# Designing a minibinder for a Bacteroidota SIGNAL peptide protein

The binder covers a patch of strands and loops on the SIGNAL peptide protein from Bacteroidota. The strands offer aspartates, arginines, tyrosines and backbone groups able to form hydrogen bonds, while an adjoining loop presents hydrophobic leucines and isoleucines. All structures and binding outcomes here are computed, and none has been measured.

Target sequence: MKILYTLLLSALYILPTYSTPISNNNPDAILGNWKTSEGTAVVQIYKQGNNYYGKIVWLKEPNNPTTGKPRVDAKNSNPAKRNSPLLGLVNLRNFSFHKNNSWKDGKIYDPKSGDDYSCKITMKDPNTIEVRGYIGISLLGRTDVWKRQSNL

Starting binder: DDDDDERAERMRNAERFLRVLRRAARRSTGPLRRALRRLLRRARKLGIDFTPEEADQLIEVVEGLN

The two are predicted to dock like this:
Amino acid sequence: MKILYTLLLSALYILPTYSTPISNNNPDAILGNWKTSEGTAVVQIYKQGNNYYGKIVWLKEPNNPTTGKPRVDAKNSNPAKRNSPLLGLVNLRNFSFHKNNSWKDGKIYDPKSGDDYSCKITMKDPNTIEVRGYIGISLLGRTDVWKRQSNL
Amino acid sequence: DDDDDERAERMRNAERFLRVLRRAARRSTGPLRRALRRLLRRARKLGIDFTPEEADQLIEVVEGLN
């Protein structure tokens, strides 16, 4: 009787530790460098205060092929910003972490059009995010799949 | 290639929705028309694409505005 209880208690403490699924409720899992699906840019996601942001840290084509000069934010609605480089542009703003590996209530800026869109981001695995830009409701949108970039 | 065919289908579904949205804008007046015209412009610039099911759902929403 006493030996049986001792063995049962020991078995509980010696239970094999399973390799648990990686937690998908880590707000900071999104931090780092992410390559866009077309492979034309890398966006670095960083935290500022309680929110997440992203900036362009690499471009496949950093210079305008016609002029040889750095690519700029030429379509920006603010004329004062139209000569600012695309490298270093903050194109993701104000994302808040929500459960289920999602970052919501943010904005994505598209320098090709000069337009802002509502945006949500869902992490599918540690190295893959879905970046969904949308208008009003998330169904009216477009998703781009970004891959984690370990090296630039 | 199968990826090109799928993309073409998704683009056709997006154009189907955009036509419905344009019709809704023409039937509307005042602030609603301006909002629908802006939505149409932004949706085209975003490059929306849909499955057939997504397009049907969105079309139902737009048609319910009447």
């Amino acid at each position: 009787m006493k030996i049986l209880y001792t063995l049962l208690l020991s078995a509980l403490y010696i239970l094999p530790t399973y390799s648990t699924p990686i937690s998908n409720n880590n707000p900071d899992a999104i931090l780092g460098n992410w390559k866009t699906s077309e492979g034309t840019a890398v966006v670095q996601i960083y935290k500022q205060g309680n929110n997440y942001y992203g900036k362009i840290v690499w471009l496949k084509e950093p210079n305008n092929p016609t002029t040889g000069k750095p690519r700029v934010d030429a379509k920006n609605s603010n004329p004062a910003k139209r000569n600012s480089p695309l490298l270093g542009l903050v194109n993701l703003r104000n994302f808040s972490f929500h459960k289920n590996n999602s970052w919501k209530d943010g904005k994505i800026y598209d320098p090709k059009s000069g337009d802002d869109y509502s945006c949500k981001i869902t992490m599918k695995d540690p190295n893959t995010i879905e970046v969904r830009g949308y208008i009003g409701i998330s169904l009216l949108g477009r998703t781009d799949v970004w891959k984690r970039q370990s090296n630039l | 290639d199968d990826d090109d065919d799928e993309r073409a289908e998704r683009m056709r579904n997006a154009e189907r929705f955009l036509r419905v949205l344009r019709r809704a804008a023409r039937r509307s007046t005042g602030p609603l028309r301006r909002a629908l015209r802006r939505l149409l412009r932004r949706a085209r610039k975003l490059g929306i694409d849909f499955t057939p099911e997504e397009a049907d759902q969105l079309i139902e929403v737009v048609e319910g505005l009447n």

The binder has 66 residues and three helices, and every residue numbered above 100 belongs to the target. At the start, binder L46 lies against target Y117, G133, I135, G141 and R142. Binder F17, L39, I48, F50 and L58 gather around target L140, while R41 and K45 form salt bridges with target D115.

Each design is compared with the working design, the best so far, which is initially the starting binder.

## T29R

Claim: T to R at position 29 leaves binding about the same. True or false?

Prediction: True. Neither side chain makes steady contact with the target from this loop, and the working design keeps threonine.

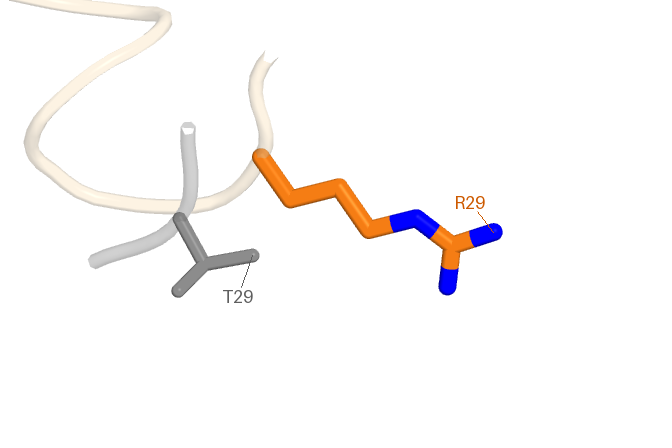
T to R at position 29, with the old side chain gray and the new one orange; target residues, blue in close-ups, are too distant to appear. Each close-up shows one of several predicted models, with close polar atoms joined by dashes; the discussion ignores those that don't recur across predictions.

## E9R

True or false: E to R at position 9 costs the binder some binding.

Prediction: False; binding is retained. The charge reverses at a site on helix 1 with no lasting target contact before or after. E9 stays.

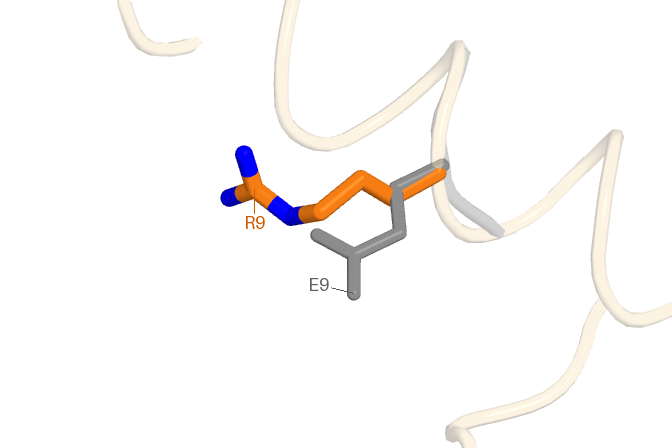
E to R at position 9, with no target residue near enough to draw.

## L46D and L58F

True or false: with L to D at position 46 and L to F at position 58, the binder holds less tightly.

Prediction: True, and no reliable pose emerges. Aspartate probably suits L46's snug site beside target Y117 and I135 poorly, but phenylalanine could also crowd target L139 and L140. Both leucines stay.

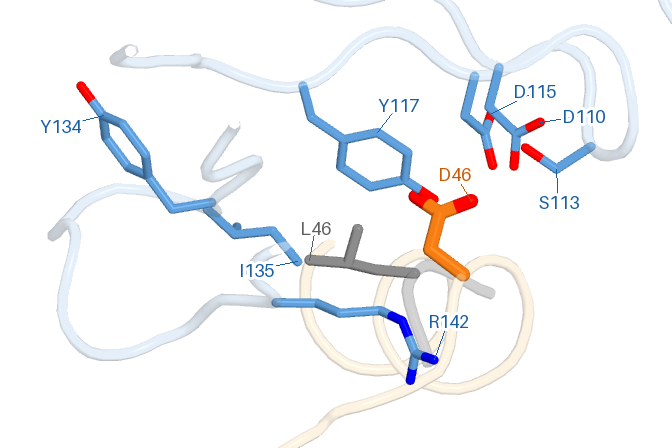
L to D at position 46, overlaid on the earlier pose near target D115, Y117, I135 and R142.

## F17A and R42I

Would skipping F to A at position 17 with R to I at position 42 mean missing a better binder?

Prediction: No; binding declines, and the binder's placement is uncertain. Alanine lacks the ring that meets target L140, and isoleucine cannot make arginine's hydrogen bond to the target D116 backbone. Either loss could matter, and neither mutation is kept.

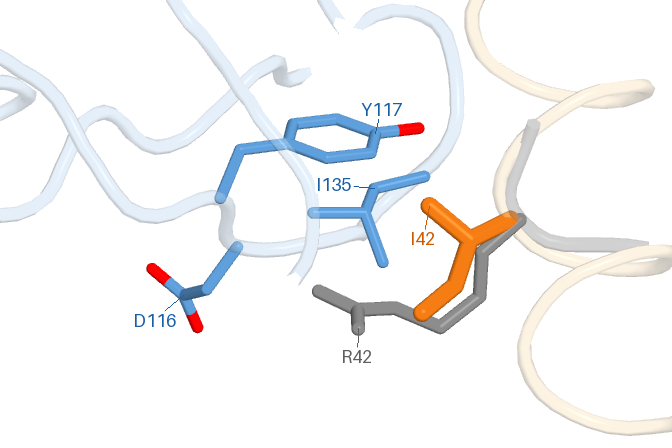
R to I at position 42, overlaid on the earlier pose beside target D116, Y117 and I135.

## L39H and L58I

Claim: L to H at position 39 with L to I at position 58 binds about as well as the working design. True or false?

Prediction: False; it binds worse, without a dependable pose. Histidine brings polarity to a position that faces target I135 and L140, while isoleucine reshapes a side chain resting on L139 and L140. Either may disturb hydrophobic packing, and both are discarded.

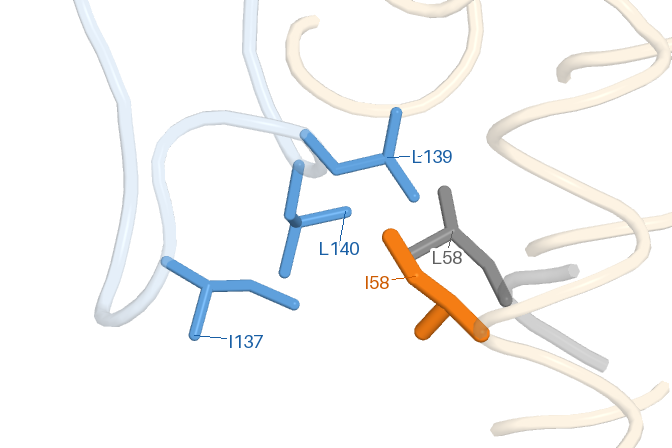
L to I at position 58, overlaid on the earlier pose beside target I137, L139 and L140.

## I48M

True or false: I to M at position 48 sacrifices some binding.

Prediction: False; binding holds about level. Methionine, also hydrophobic, covers target L140 and G141 as isoleucine does. Binder D49 gains contact with target R142 without clear benefit, so I48 stays.

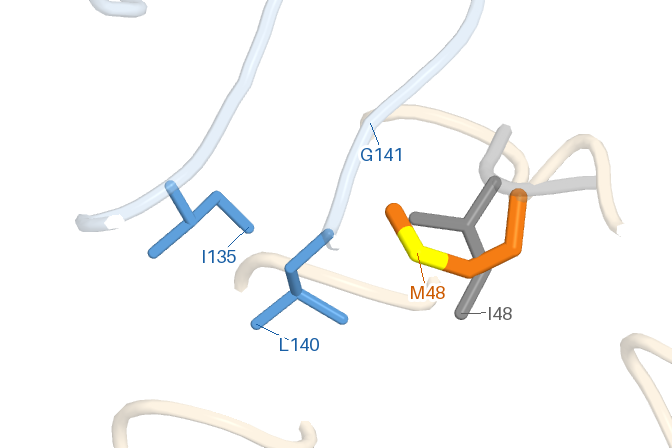
I to M at position 48, beside target I135, L140 and G141.

## R41Y and L58Y

True or false: R to Y at position 41 with L to Y at position 58 binds less tightly than the working design.

Prediction: True, and the pose is unresolved. Tyrosine cannot replace R41's salt bridge to target D115, and a bulky ring at 58 may fit poorly against target L139 and L140. Neither mutation is adopted.

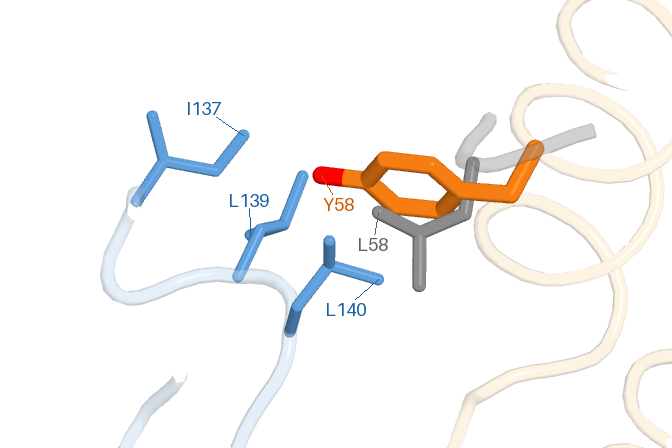
L to Y at position 58, beside target I137, L139 and L140.

## F50P

Would dropping F to P at position 50 mean missing a better binder?

Prediction: Yes; it binds far better and becomes the working design. Proline gives up phenylalanine's contact with target L140, yet its neighbor D49 gains a salt bridge to target R132, packing against R142 and a hydrogen bond to the T143 backbone. The mutation plausibly reshapes the loop so that the aspartate reaches this positively charged patch.

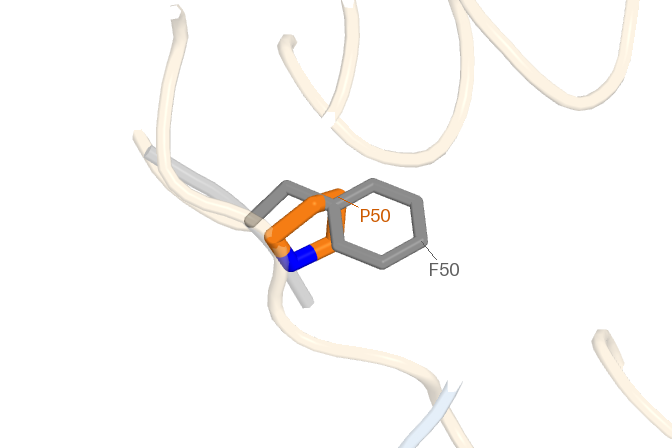
F to P at position 50, with no target residue close enough to show.

## R7M

Claim: R to M at position 7 makes little difference to binding. True or false?

Prediction: True. Although R7 starts out near the like charge of target R142, it has no steady target contact in the working design. Methionine has none either, and R7 stays.

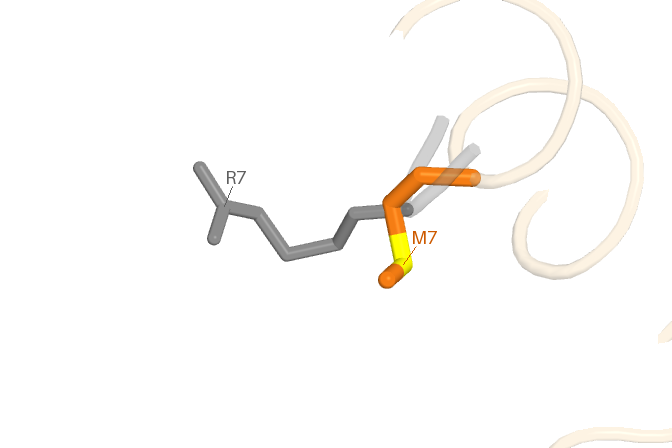
R to M at position 7, with no target residue within drawing range.

## L46I and L58F

True or false: L to I at position 46 with L to F at position 58 costs binding.

Prediction: True, a great deal, and the binder cannot be placed reliably. Isoleucine branches closer to the backbone and may misfit L46's site among target Y117, Y134 and I135, though the ring at 58 could equally be responsible. Both leucines remain.

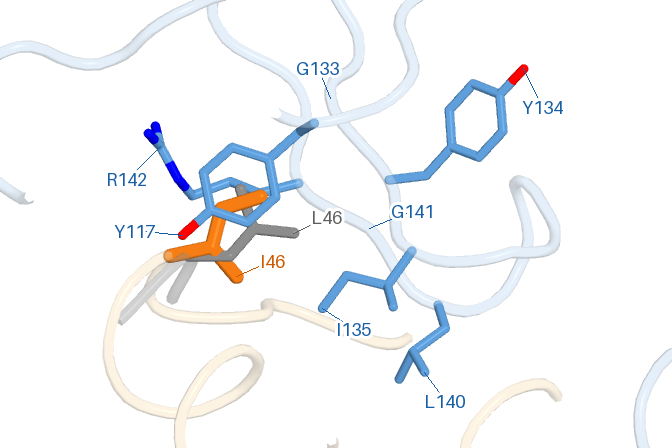
L to I at position 46, overlaid on the earlier pose near target Y117, Y134, I135 and R142.

## L46A and L58A

True or false: L to A at positions 46 and 58 loosens binding.

Prediction: True, greatly, with no trustworthy pose. Alanine is probably too short to reach target Y117 and I135 from 46, or L139 and L140 from 58. The design is set aside.

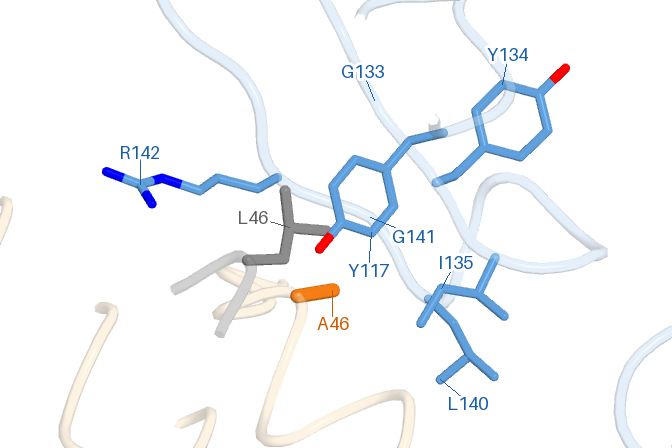
L to A at position 46, near target Y117, Y134, I135 and R142.

## F17E and L36V

Would leaving out F to E at position 17 with L to V at position 36 mean missing a better binder?

Prediction: No; binding falls sharply, and the pose is uncertain. Glutamate puts a charge where F17 meets hydrophobic target L140. L36 has no steady target contact, but valine might unsettle its helix. Neither is kept.

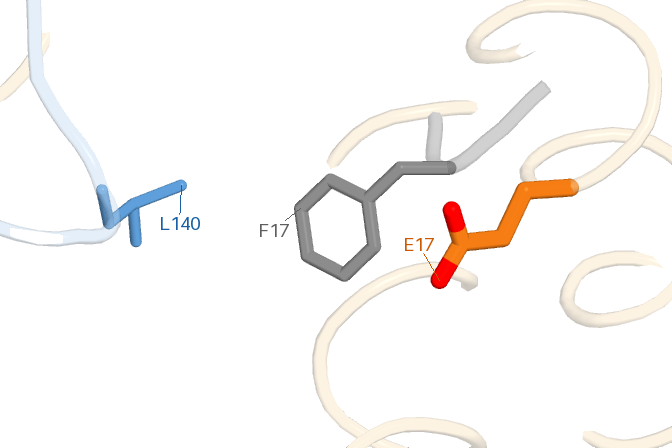
F to E at position 17, overlaid on the earlier pose beside target L140.

## A43L and P52A

Claim: A to L at position 43 with P to A at position 52 roughly matches the working design in binding. True or false?

Prediction: False; it binds better, and both mutations join the working design. A43 only grazes target I135, whereas leucine settles against I135 and L140, while binder L39 loses its L140 contact. Fuller hydrophobic packing is a plausible cause, though position 52, with no steady target contact, could contribute through helix 3.

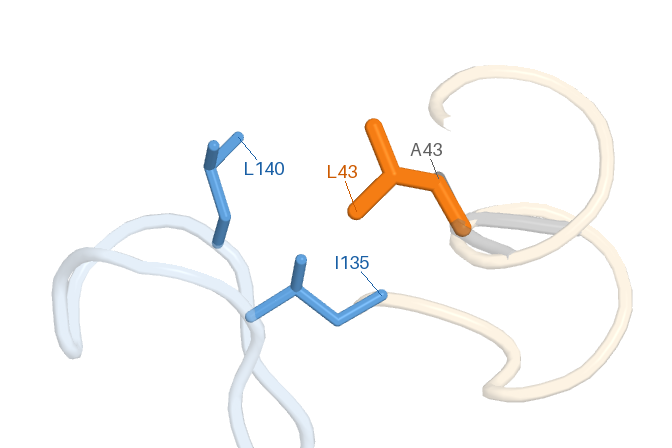
A to L at position 43, beside target I135 and L140.

## D1S and P50M

True or false: D to S at position 1 with P to M at position 50 costs binding.

Prediction: False; binding improves, and both are carried forward. M50 brushes target L139, while position 1 remains out of contact. Binder D49 adds a backbone hydrogen bond with target R132, which may help. However, binder R10 nears the like charge of R132, R42 loses its bond to target D116, and L46 loses contact with G133 and Y134, so the contacts give no clear explanation.

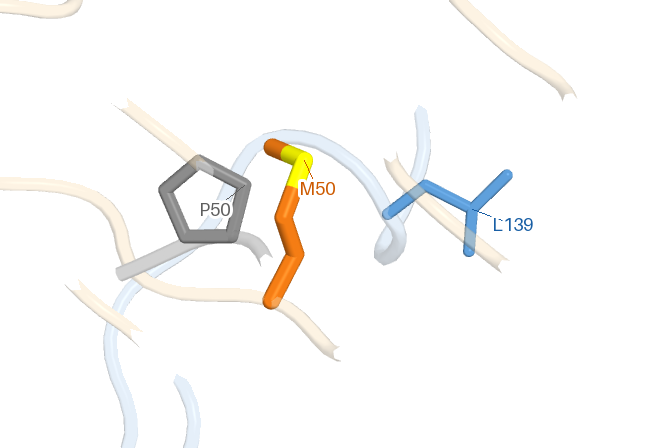
P to M at position 50, beside target L139.

## E54D and L58S

True or false: E to D at position 54 with L to S at position 58 binds less tightly than the working design.

Prediction: True, far less tightly. D54 preserves contact with target L139, but small, polar S58 loses L140 and scarcely reaches L139. That loss is the likelier cause, despite added packing by binder L46 and M50. Both mutations are discarded.

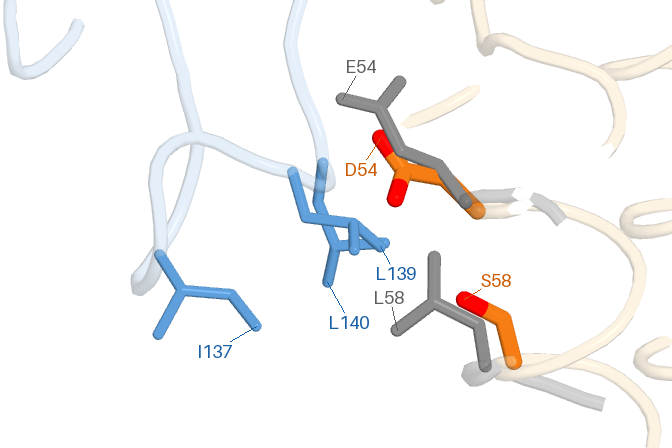
L to S at position 58 and E to D at position 54, beside target I137, L139 and L140.

## M50L

Would passing over M to L at position 50 mean missing a better binder?

Prediction: No; binding declines steeply, so M50 stays. Leucine sits more fully against target L139, binder I48 gains contact with L140, and R10 no longer lies near target R132. Yet D49 loses its backbone hydrogen bond with R132, suggesting that loop geometry outweighs extra hydrophobic contact here.

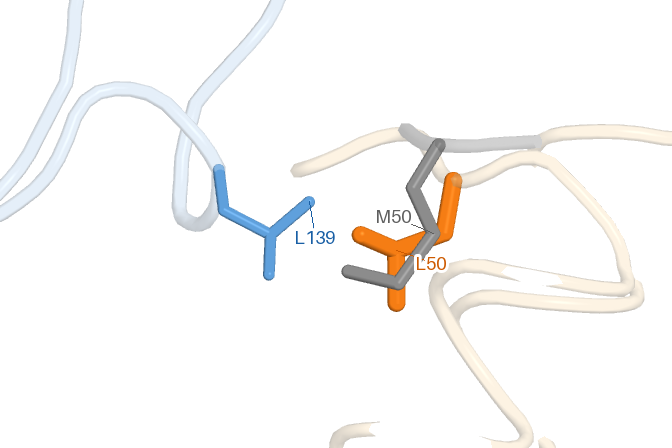
M to L at position 50, beside target L139.

## E60A and G64A

Claim: E to A at position 60 with G to A at position 64 leaves binding about equal. True or false?

Prediction: True. Alanine generally favors helices, but neither site on helix 3 engages the target before or after. The working design is unchanged.

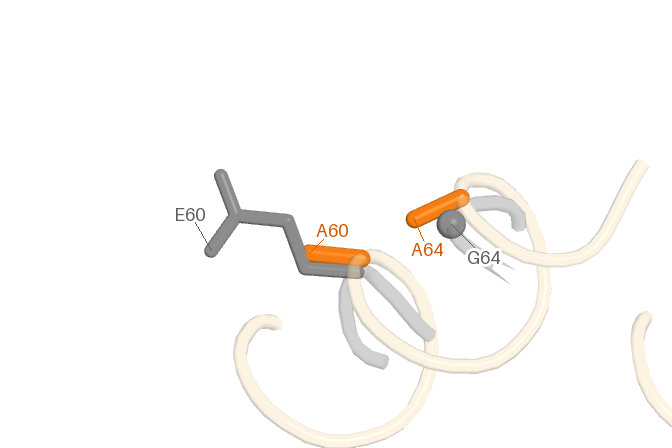
E to A at position 60 and G to A at position 64, with no target residue near enough to draw.

## L43A and M50V

True or false: L to A at position 43 with M to V at position 50 gives up binding.

Prediction: True, by a wide margin. Alanine loses target L140 and only skims I135. Valine brushes target L139 as methionine does, and binder I48 gains contact with L140. Lost packing at 43 may explain the drop, as may an altered loop. Neither mutation is kept.

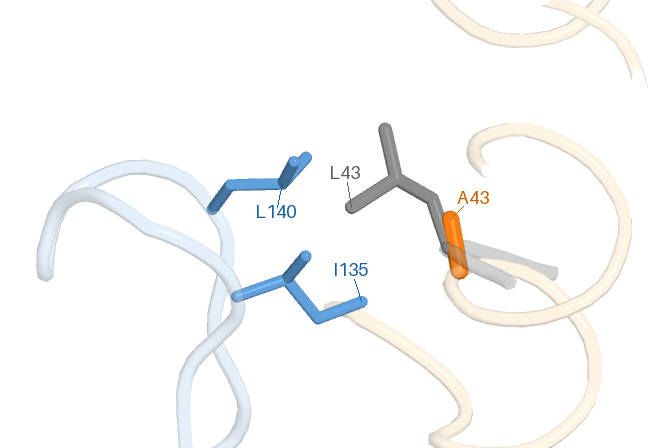
L to A at position 43, beside target I135 and L140.

## L46K

True or false: L to K at position 46 makes binding less tight.

Prediction: True. Lysine keeps contact with target Y117 and I135 and adds G133, but loses packing against G141 and R142. Its positive charge lies near R142, probably causing repulsion, although binder D49 gains contact there. L46 stays.

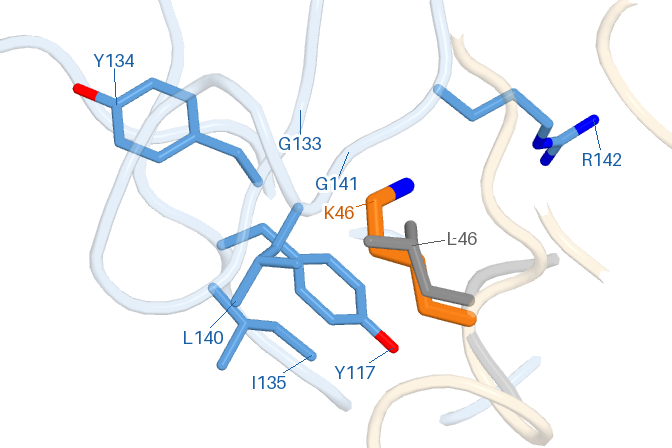
L to K at position 46, near target Y117, G133, I135 and R142.

## What this target wants from a binder

The best design overall is predicted to bind far better than the start. It carries D to S at position 1, A to L at position 43, F to M at position 50 and P to A at position 52.

Final binder: SDDDDERAERMRNAERFLRVLRRAARRSTGPLRRALRRLLRRLRKLGIDMTAEEADQLIEVVEGLN

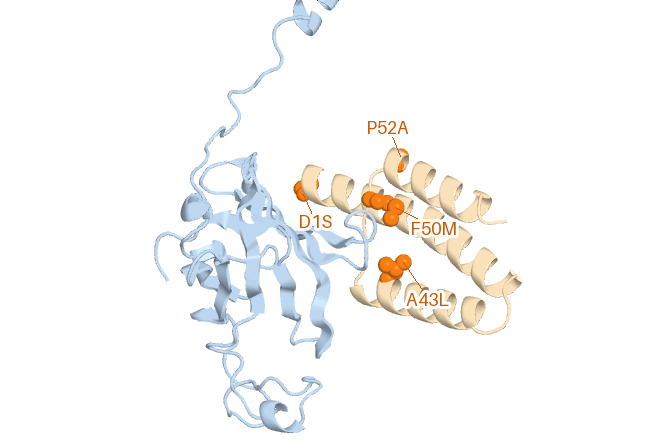
The final complex, with the target pale blue, the binder pale orange and side chains that differ from the start as orange spheres.

The predictions favor hydrophobic cover for target I135, L139 and L140, supplied by binder leucines at 43, 46 and 58 and phenylalanine at 17, with L46 also reaching target Y117 and R142. Of these positions, only 46 is mutated alone, so the case for the others rests on contacts and paired mutations.

They also favor complementary charges along the strands: binder K45 pairs with target D115, and binder D49 pairs with R132 while hydrogen bonding to the G141 and T143 backbone. Position 50 seems to act through loop shape more than direct contact. Proline there is predicted to far outperform phenylalanine, and methionine, the residue in the best design, to far outperform leucine.

The predictions argue against charge at 46 and leucine at 50 and, less conclusively, against shrinking L43 or replacing F17 or L58. Mutations confined to positions away from the interface leave predicted binding about the same.